Tuning an antibody against a BON domain protein

A lone tyrosine stands out on one helix of the target, a BON domain-containing protein, with a pair of arginines just a turn away. Around it lies a mixed surface of leucines, a cysteine and many charged side chains.

The target sequence is: MMTHESGKDPRSASRSKDREDLAQCIEGYIERRASGRIRDLHVVCSEDKIILQGRSRTYHAKQLAQEAALDLTDGHSLLANQIVVC

The starting binder, an antibody Fv, is: VH: EVQLVESGGGVVQPGGSLRLSCAASGFEFRYSIMHWVRQAPGKGLEWVSVITARGYEIYYADSVKGRFSISRDDSKNSLYLQMNSLRTEDTALYYCAKISPFPARDPGGQLTLSNVWGQGTTVTVSS VL: QSVLTQPPSASGTPGQRVTISCSGSSSNIGRSSINWYQQLPGTAPKLLIYSNNERASGVPDRFSGSKSGTSASLAISGLQSEDEADYYCAAKENIFRLVFGGGTKLTVL

The two are predicted to dock like this:
Amino acid sequence: MMTHESGKDPRSASRSKDREDLAQCIEGYIERRASGRIRDLHVVCSEDKIILQGRSRTYHAKQLAQEAALDLTDGHSLLANQIVVC
Amino acid sequence: EVQLVESGGGVVQPGGSLRLSCAASGFEFRYSIMHWVRQAPGKGLEWVSVITARGYEIYYADSVKGRFSISRDDSKNSLYLQMNSLRTEDTALYYCAKISPFPARDPGGQLTLSNVWGQGTTVTVSS
Amino acid sequence: QSVLTQPPSASGTPGQRVTISCSGSSSNIGRSSINWYQQLPGTAPKLLIYSNNERASGVPDRFSGSKSGTSASLAISGLQSEDEADYYCAAKENIFRLVFGGGTKLTVL
């Protein structure tokens, strides 16, 4: 991450906002790719880890969500797909 | 090892057509988000078009919408730009580029934004 | 089309610090991280800064970026003759549509 941090760093608050914005962008792309078929979709972004959460009726929609997130993050080894098929 | 090589440029009269190609190697092309970006002589960079992984979404700059068509053939690791109804203002060096929208780890473990450009292919539209 | 405004030129002498500005709107800089590109004469653009202030691999630490509101800035400290190039800011207008600034020609005097 950043290598020039300070203890009371304004960028620390800015990075929290940036991670929320990234998560929202990923959520929006997943909504389009899966045609809204992931209920309670929630994307959690930390430093370099992406977690997908929600519910789906099909494995196909769960797979579409994963493909969408991988297409945007290129870091699939740090992607956890926790969408539950029920 | 990631390499993009454009071809298909040339000289054409206004109203004519050209088809540009971009041959890709050294990465999984079907998962890539690919762009065309052009640069008129002595001018700046102008984004032209994007096609997302596997072609699910396509967007164009307003200046080319309706005249240009981006496509991909993932079995041939190739990106294309069909340019119709060409105008003199389309004269430019056309770059093929692999540009990821978000950072990812490179092989050395460093978080970076994937950003690879070809050498460009020249299109000249003149009477 | 350039919806991001950069000064057309900038200059400095070796060792000085120069800054290049990039002004946009709430629909691009205000919503998107900013990348900076360096283009040496006769070459393709090279990514210099991404995510507002992160240096791309191999980029010296004398290059830095910042963003505030609808404006962004590239700073080059310890200016060297090899820094003479064109510099472009870039933003996303959505996840996939890109917009470039008009470019700044940096001259090292």
């Amino acid at each position: 991450m950043m290598t020039h941090e300070s203890g009371k760093d304004p960028r620390s608050a800015s990075r929290s906002k940036d991670r929320e914005d990234l998560a929202q962008c990923i959520e929006g792309y997943i909504e389009r790719r899966a045609s809204g078929r992931i209920r309670d979709l929630h994307v959690v972004c930390s430093e370099d880890k992406i977690i997908l959460q929600g519910r789906s009726r099909t494995y196909h929609a769960k797979q579409l969500a994963q493909e969408a997130a991988l297409d945007l993050t290129d870091g699939h080894s740090l992607l956890a797909n926790q969408i539950v098929v029920c | 090892e990631v390499q993009l090589v454009e071809s298909g440029g040339g000289v054409v009269q206004p109203g004519g057509s050209l088809r540009l190609s971009c041959a890709a190697s050294g990465f999984e092309f079907r998962y890539s988000i690919m762009h065309w970006v052009r640069q008129a002589p002595g001018k700046g960079l102008e984004w032209v078009s994007v096609i997302t992984a596997r072609g699910y979404e396509i967007y164009y700059a307003d200046s080319v919408k309706g005249r240009f068509s981006i496509s991909r053939d993932d079995s041939k690791n190739s990106l294309y730009l069909q340019m119709n109804s060409l105008r003199t203002e389309d004269t430019a060096l056309y770059y093929c580029a692999k540009i990821s929208p978000f950072p990812a780890r490179d092989p050395g473990g460093q978080l970076t934004l994937s950003n690879v450009w070809g050498q460009g292919t020249t299109v000249t539209v003149s009477s | 089309q350039s919806v991001l405004t950069q000064p057309p030129s900038a200059s400095g002498t070796p060792g000085q610090r120069v800054t290049i500005s990039c002004s946009g709107s709430s629909s691009n800089i205000g919503r998107s991280s900013i990348n900076w590109y360096q283009q040496l004469p006769g070459t393709a653009p090279k990514l210099l800064i991404y995510s507002n202030n992160e240096r791309a691999s191999g980029v010296p630490d004398r290059f830095s970026g910042s963003k505030s509101g609808t404006s962004a800035s590239l700073a080059i400290s310890g200016l060297q003759s090899e820094d003479e190039a064109d510099y472009y800011c870039a933003a996303k207008e959505n996840i996939f549509r890109l917009v470039f600034g008009g470019g700044t020609k940096l001259t090292v005097l």

Binder residues carry H: or L: for the heavy or light chain, and target residues have no prefix. Numbering runs sequentially along each chain and follows no antibody scheme. Every structure and outcome here is computed, not measured, with effects judged by comparing predicted interfaces. Each trial alters the parent, meaning the best design so far.

Would T to I at position H:52 and Y to F at position H:56 likely compromise the binder's hold? Unlikely; the hold is predicted to tighten, and both replacements are kept. In the second heavy-chain loop, H:I52 grazes Y29 where threonine had no steady contact. H:F56 rests against R33 as tyrosine did, suggesting the hydroxyl is dispensable. Elsewhere, H:Y31 gains L70 and D74 as partners, while L:I95 leaves L72. Less polar side chains may suit this stretch of helix, though neither earns the credit alone.

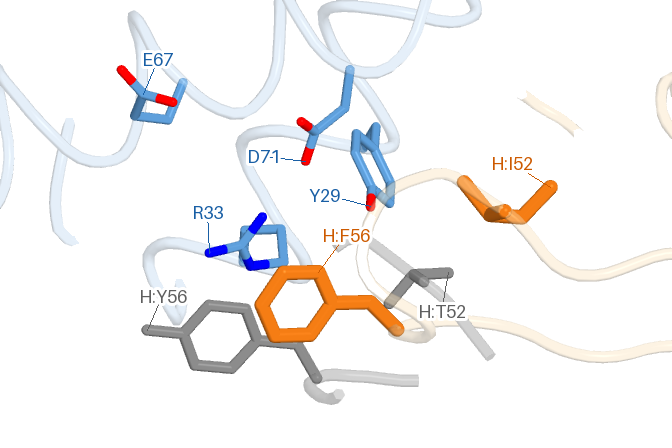
T to I at H:52 and Y to F at H:56 near Y29 and R33, with old side chains gray, new ones orange and target residues blue. The close-ups each come from a single predicted structure, whose polar contacts are dashed; the text goes by what most predictions agree on, which may be fewer bonds.

Do P to A at position H:107 and S to D at position L:51 make a better binder? No, it is predicted to be about the same, so the parent stays. Neither residue at H:107 steadily touches the target. L:D51 trades serine's hydrogen bonds with S14 and D18 for a salt bridge to R19, but sits near the like-charged D18, and the pose shifts. Gains and losses may cancel.

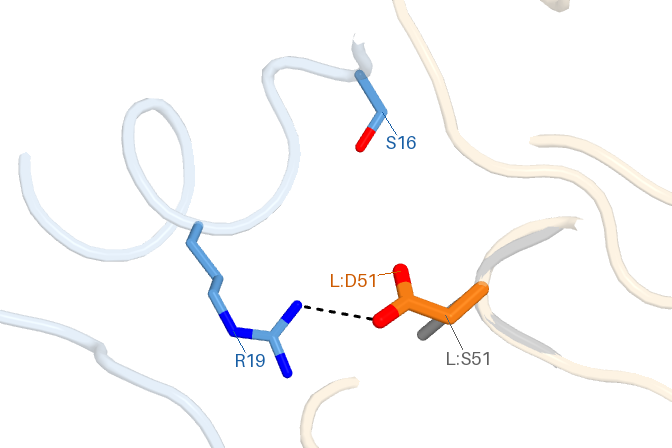
S to D at L:51 near S16 and R19, with the parent laid onto the new pose.

What do R to L at position H:54 and R to E at position H:105 do to predicted affinity? They lower it sharply, and both are dropped. In the parent, H:R54 forms salt bridges with E67 and D71, and H:R105 with E47. The variant cannot be placed reliably, so its contacts are unknown. Removing two positive charges and adding a negative one plausibly suits these acidic patches poorly.

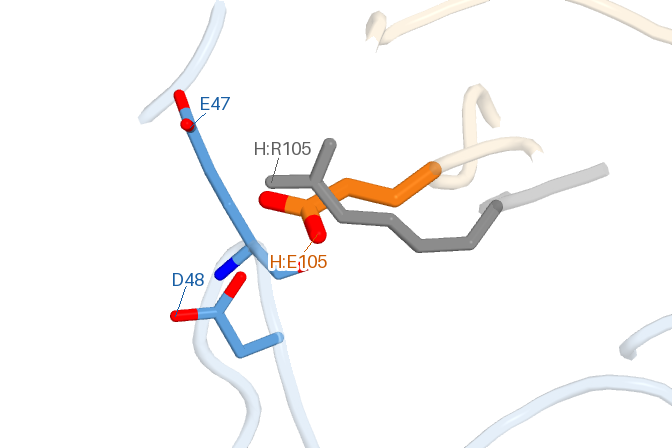
R to E at H:105 near E47 and D48, with the variant laid onto the parent's pose.

Had the binder carried S to K at position H:32, R to M at H:54, E to Y at H:57 and N to H at L:52, would its modelled grip be firmer? No, far less firm, and the parent stands. H:M54 loses the bridges to E67 and D71, and H:Y57 leaves Y29 and R32 for C25. H:K32 leans on D74, which serine only brushed, while L:H52 loses a faint contact with S14. The binder adopts a different pose, perhaps because several charge pairs vanish together.

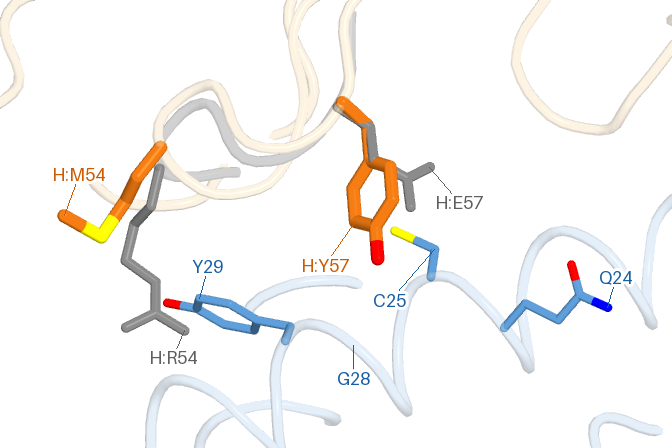
E to Y at H:57 and R to M at H:54, shown with C25 and Y29 and the parent laid onto the new pose.

Would a variant with F to W at position H:102 and R to K at position H:105 be expected to bind more weakly or more strongly? More weakly, most likely, so it is set aside. In the third heavy-chain loop, H:F102 lies against D21, L22 and C25. Tryptophan keeps L22 but otherwise meets R19, C45, I50 and H76 as the pose shifts, and lysine loses the bridge to E47. The larger ring may not fit phenylalanine's seat.

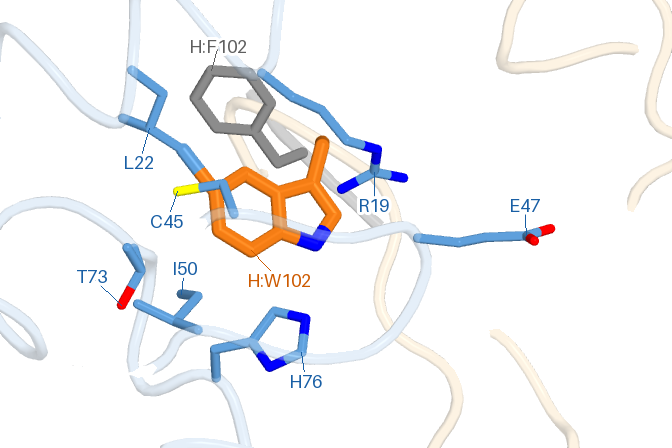
F to W at H:102 among R19, L22, C45, I50 and H76, with the parent laid onto the new pose.

Would R to Y at position H:105, with N to R at L:52, N to D at L:53 and E to S at L:54, compromise the predicted hold? Yes, it likely would, and the parent is unchanged. H:Y105 lies against E47 and D48 without a salt bridge. In the second light-chain loop, the hydrogen bond to the P10 backbone passes from L:53 to L:52. L:S54 hydrogen-bonds to R15 but loses glutamate's salt bridge and its packing against R11 and R15. Serine may be too short here, though any of the four could contribute.

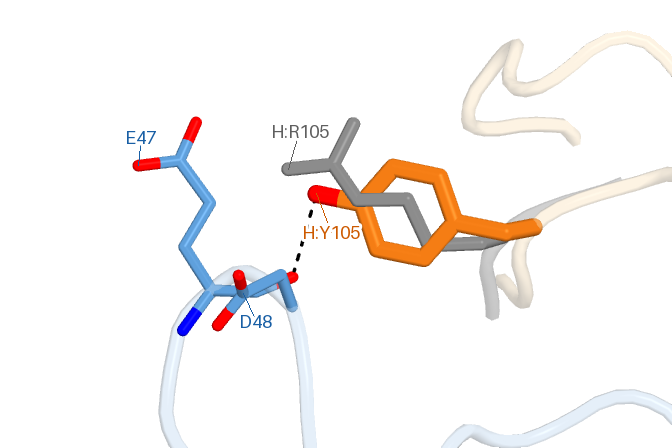
R to Y at H:105 beside E47 and D48.

Do I to W at position H:52, F to Y at H:102, P to Y at H:103 and N to E at L:53 improve the binder? No, the prediction is a much worse one, and all are discarded. H:W52 reaches C25 and L72, and L:E53 gains a salt bridge to R11. However, H:Y102 retains only L22, and H:Y103 merely skims R15, where proline touched D18 and made a backbone hydrogen bond to R19. Unseating this loop from the helix may outweigh the gains.

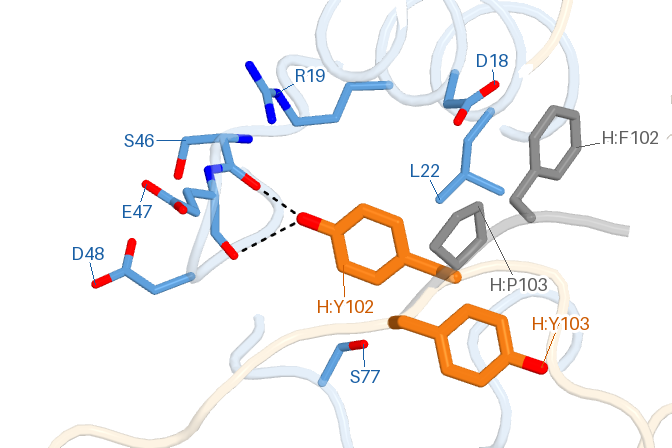
F to Y at H:102 and P to Y at H:103, shown with D18, R19 and L22.

How does predicted affinity respond to R to A at position H:54 and F to Y at position H:102? It falls steeply, so the parent remains. No trustworthy pose emerges to explain why. Alanine removes the charge facing E67 and D71, and tyrosine adds a hydroxyl to a ring that sat against L22 and C25. Either could be costly.

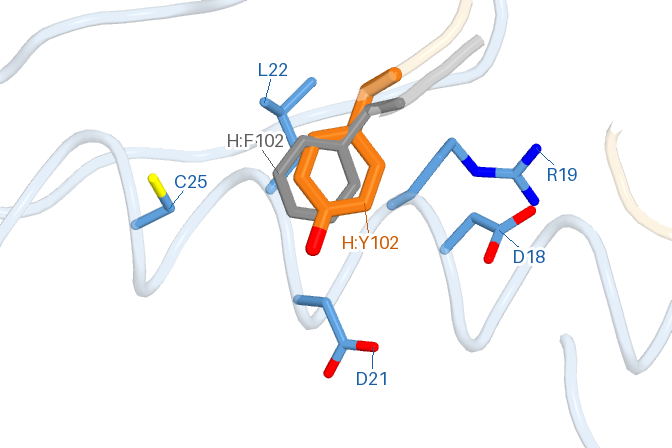
F to Y at H:102, shown with D21, L22 and C25.

With S to G at both positions H:100 and H:114, would the binder be expected to hold on more firmly? No, much less firmly, and neither is kept. Both positions only brush D74 before and after, so their own contacts explain little. The pose shifts, however, and H:F102 loses D21 and C25. Glycine's flexibility may unsettle the loop that presents this ring.

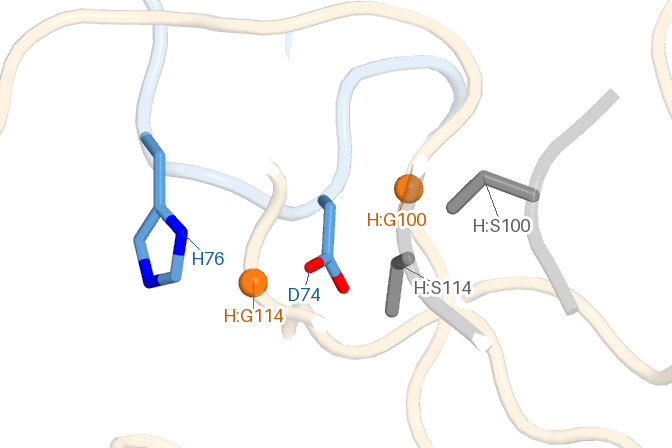
S to G at H:100 and H:114 near D74 and H76.

Would Y to R at position H:31 and K to H at position H:98 give weaker or stronger predicted binding? Weaker, most likely, so the parent stays. H:R31 forms salt bridges with E67 and D71 and still touches L70 and D74, but loses tyrosine's contact with G75. Histidine, shorter than lysine and usually neutral, gives up the salt bridge to D74. The new charge pairs apparently fail to make up for that bridge, the aromatic ring, or both.

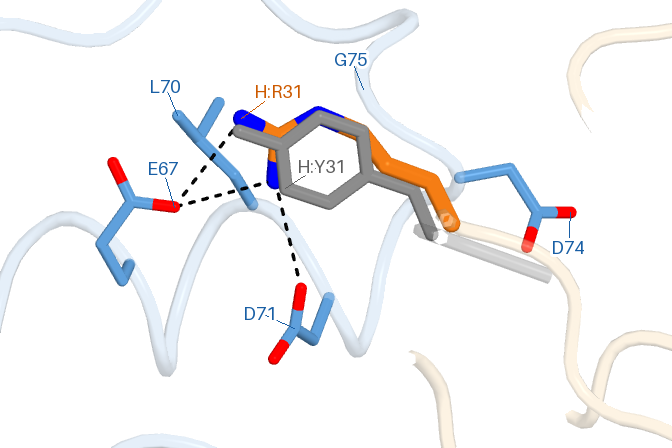
Y to R at H:31 among E67, L70, D71, D74 and G75.

Would A to G at position H:53, S to N at H:100, R to Y at H:105 and I to T at L:95 likely loosen the hold? Unlikely; the modelled hold tightens, and this becomes the parent. H:N100 hydrogen-bonds to D74 and the L72 backbone, where serine hardly reached the target. H:Y105 swaps the E47 salt bridge for packing against E47 and D48, while H:G53 and L:T95 touch D71 and C25, respectively, more lightly than before.

Asparagine's bonds are an appealing explanation, but no replacement is isolated. Notably, H:R54 loses its bridges to E67 and D71 while H:R30 gains one to E67, so those particular H:R54 pairings appear dispensable here.

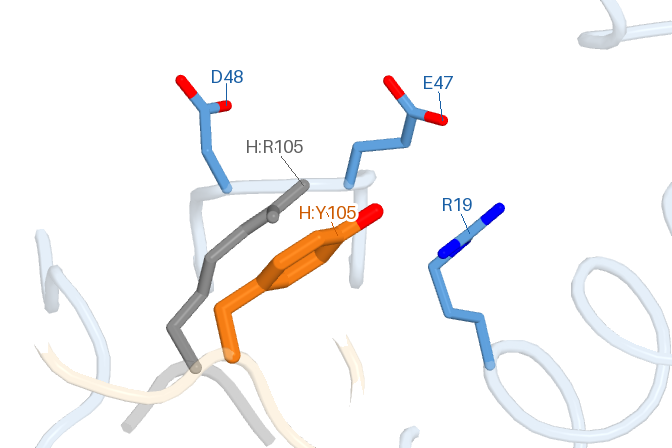
R to Y at H:105, shown with R19, E47 and D48.

Do E to N at position H:28 and E to N at position L:54 make a better binder? Yes, they are predicted to, and both carry forward. H:28 has no steady contact either way. L:N54 gives up the salt bridge to R15 but lies against both R11 and R15, hydrogen-bonding to R15 and the R11 backbone. Elsewhere, H:A104 meets R15, and H:Y105 moves from E47 to L22. A well-fitted neutral amide may be worth more here than an opposite charge.

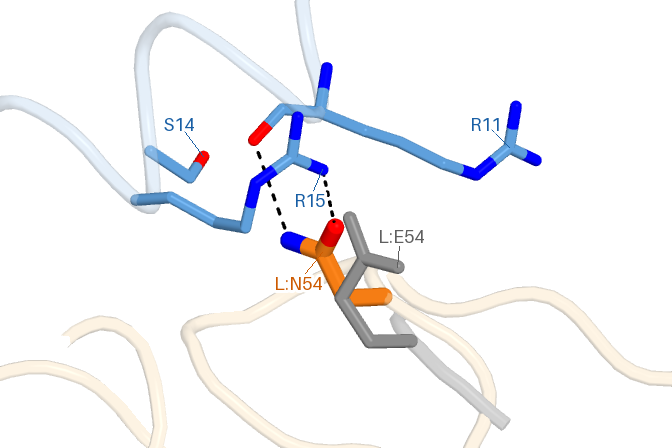
E to N at L:54 beside R11, S14 and R15.

What do Y to D at position L:50 and N to Y at position L:54 do to computed affinity? They lower it, and both are dropped. At framework position L:50, a salt bridge to R15 replaces the ring's packing. L:Y54 touches P10 and R15 but lacks asparagine's hydrogen bonds, and the pose shifts. Again, fit around these arginines seems to count for more than charge.

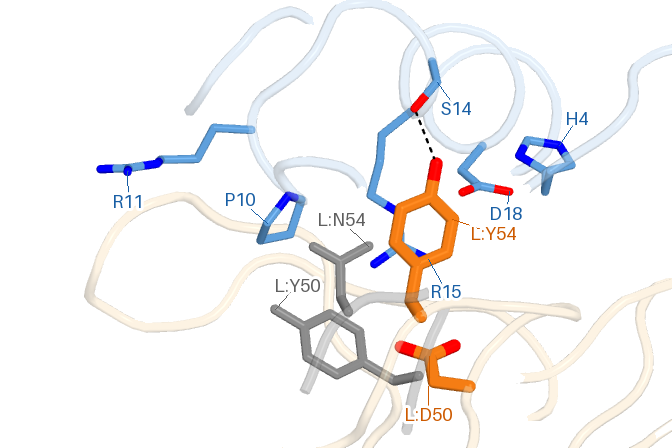
Y to D at L:50 and N to Y at L:54 near P10, R11 and R15.

Had the binder carried S to Y at position H:32, F to W at H:56, L to Y at H:113 and F to W at L:96, would its predicted grip be firmer? No, less firm, so the parent stands. H:W56 retains only R33, whereas phenylalanine also covers Y29 and R32 in this parent. H:Y32 settles against D74, H:Y113 loses a slight contact there, and L:W96 keeps C25 and L72. Tryptophan may fit poorly at H:56, though its effect cannot be separated from the others.

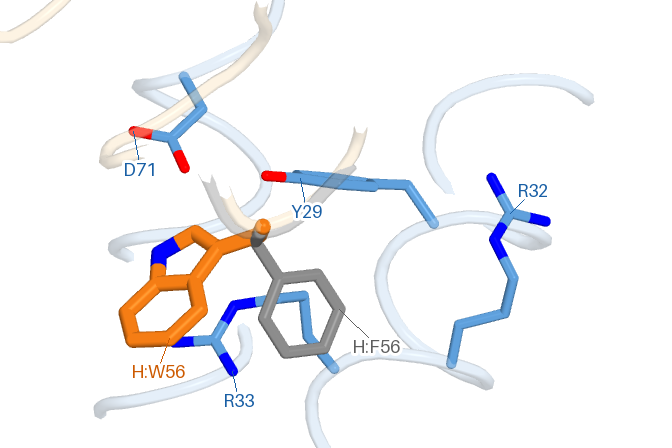
F to W at H:56 beside Y29, R32 and R33.

Would a variant with P to I at position H:107 and Y to F at position L:50 be expected to bind more weakly or more strongly? Probably neither; the predictions are roughly equal, and the parent is retained. H:I107 exchanges proline's contact with S77 for R19, D48, K49 and I50, while L:F50 only grazes R15. Wider contact in one place may offset thinner contact in the other.

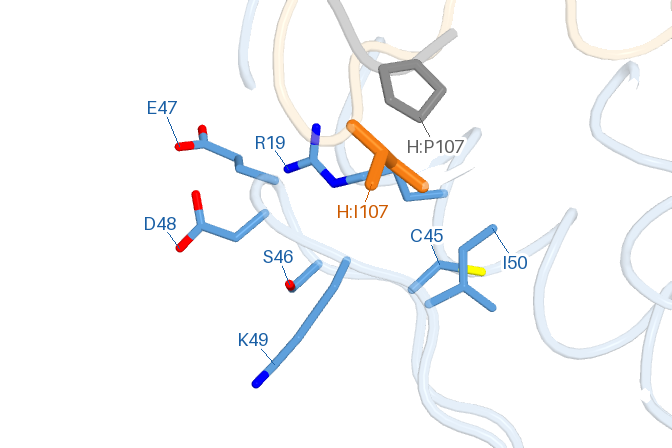
P to I at H:107 among R19, D48, K49 and I50.

The best design overall therefore carries H:N28, H:I52, H:G53, H:F56, H:N100, H:Y105, L:N54 and L:T95. It is predicted to bind far better than the starting design, with a confidently modelled interface.

Its sequence is: VH: EVQLVESGGGVVQPGGSLRLSCAASGFNFRYSIMHWVRQAPGKGLEWVSVIIGRGFEIYYADSVKGRFSISRDDSKNSLYLQMNSLRTEDTALYYCAKINPFPAYDPGGQLTLSNVWGQGTTVTVSS VL: QSVLTQPPSASGTPGQRVTISCSGSSSNIGRSSINWYQQLPGTAPKLLIYSNNNRASGVPDRFSGSKSGTSASLAISGLQSEDEADYYCAAKENTFRLVFGGGTKLTVL

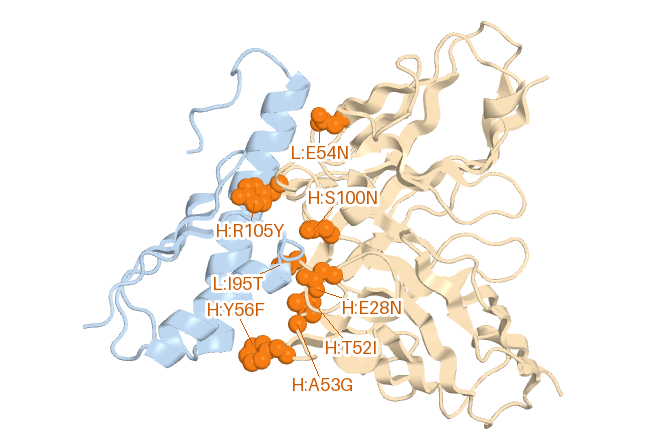
The final complex, with the target pale blue, the binder pale orange and side chains that differ from the start as orange spheres.

What does this target want from a binder? The predictions favor moderately sized hydrophobic side chains on its helices: H:F102 against L22 and C25, H:I52 and H:F56 around Y29, and L:F96 against C25 and L72. Tyrosine at H:105 extends this surface toward L22, I50 and T73.

Around that core, they favor well-placed polar partners. D74 takes the positive charge of H:K98 and the amide of H:N100, E67 pairs with H:R30 and H:Y31, and R32 pairs with the acid H:E57. Near R11 and R15, the preferred residues are neutral, with asparagines at L:53 and L:54 and a ring at L:50, while serines at L:33 and L:51 hydrogen-bond to D18.

The predictions discourage larger rings at H:56 and H:102, paired glycines at H:100 and H:114, and trading a close fit for a new salt bridge. They also favor keeping H:R54, since every variant lacking it fares far worse, although the final contacts do not explain why. Because the replacements all come in groups, each of these preferences remains an inference.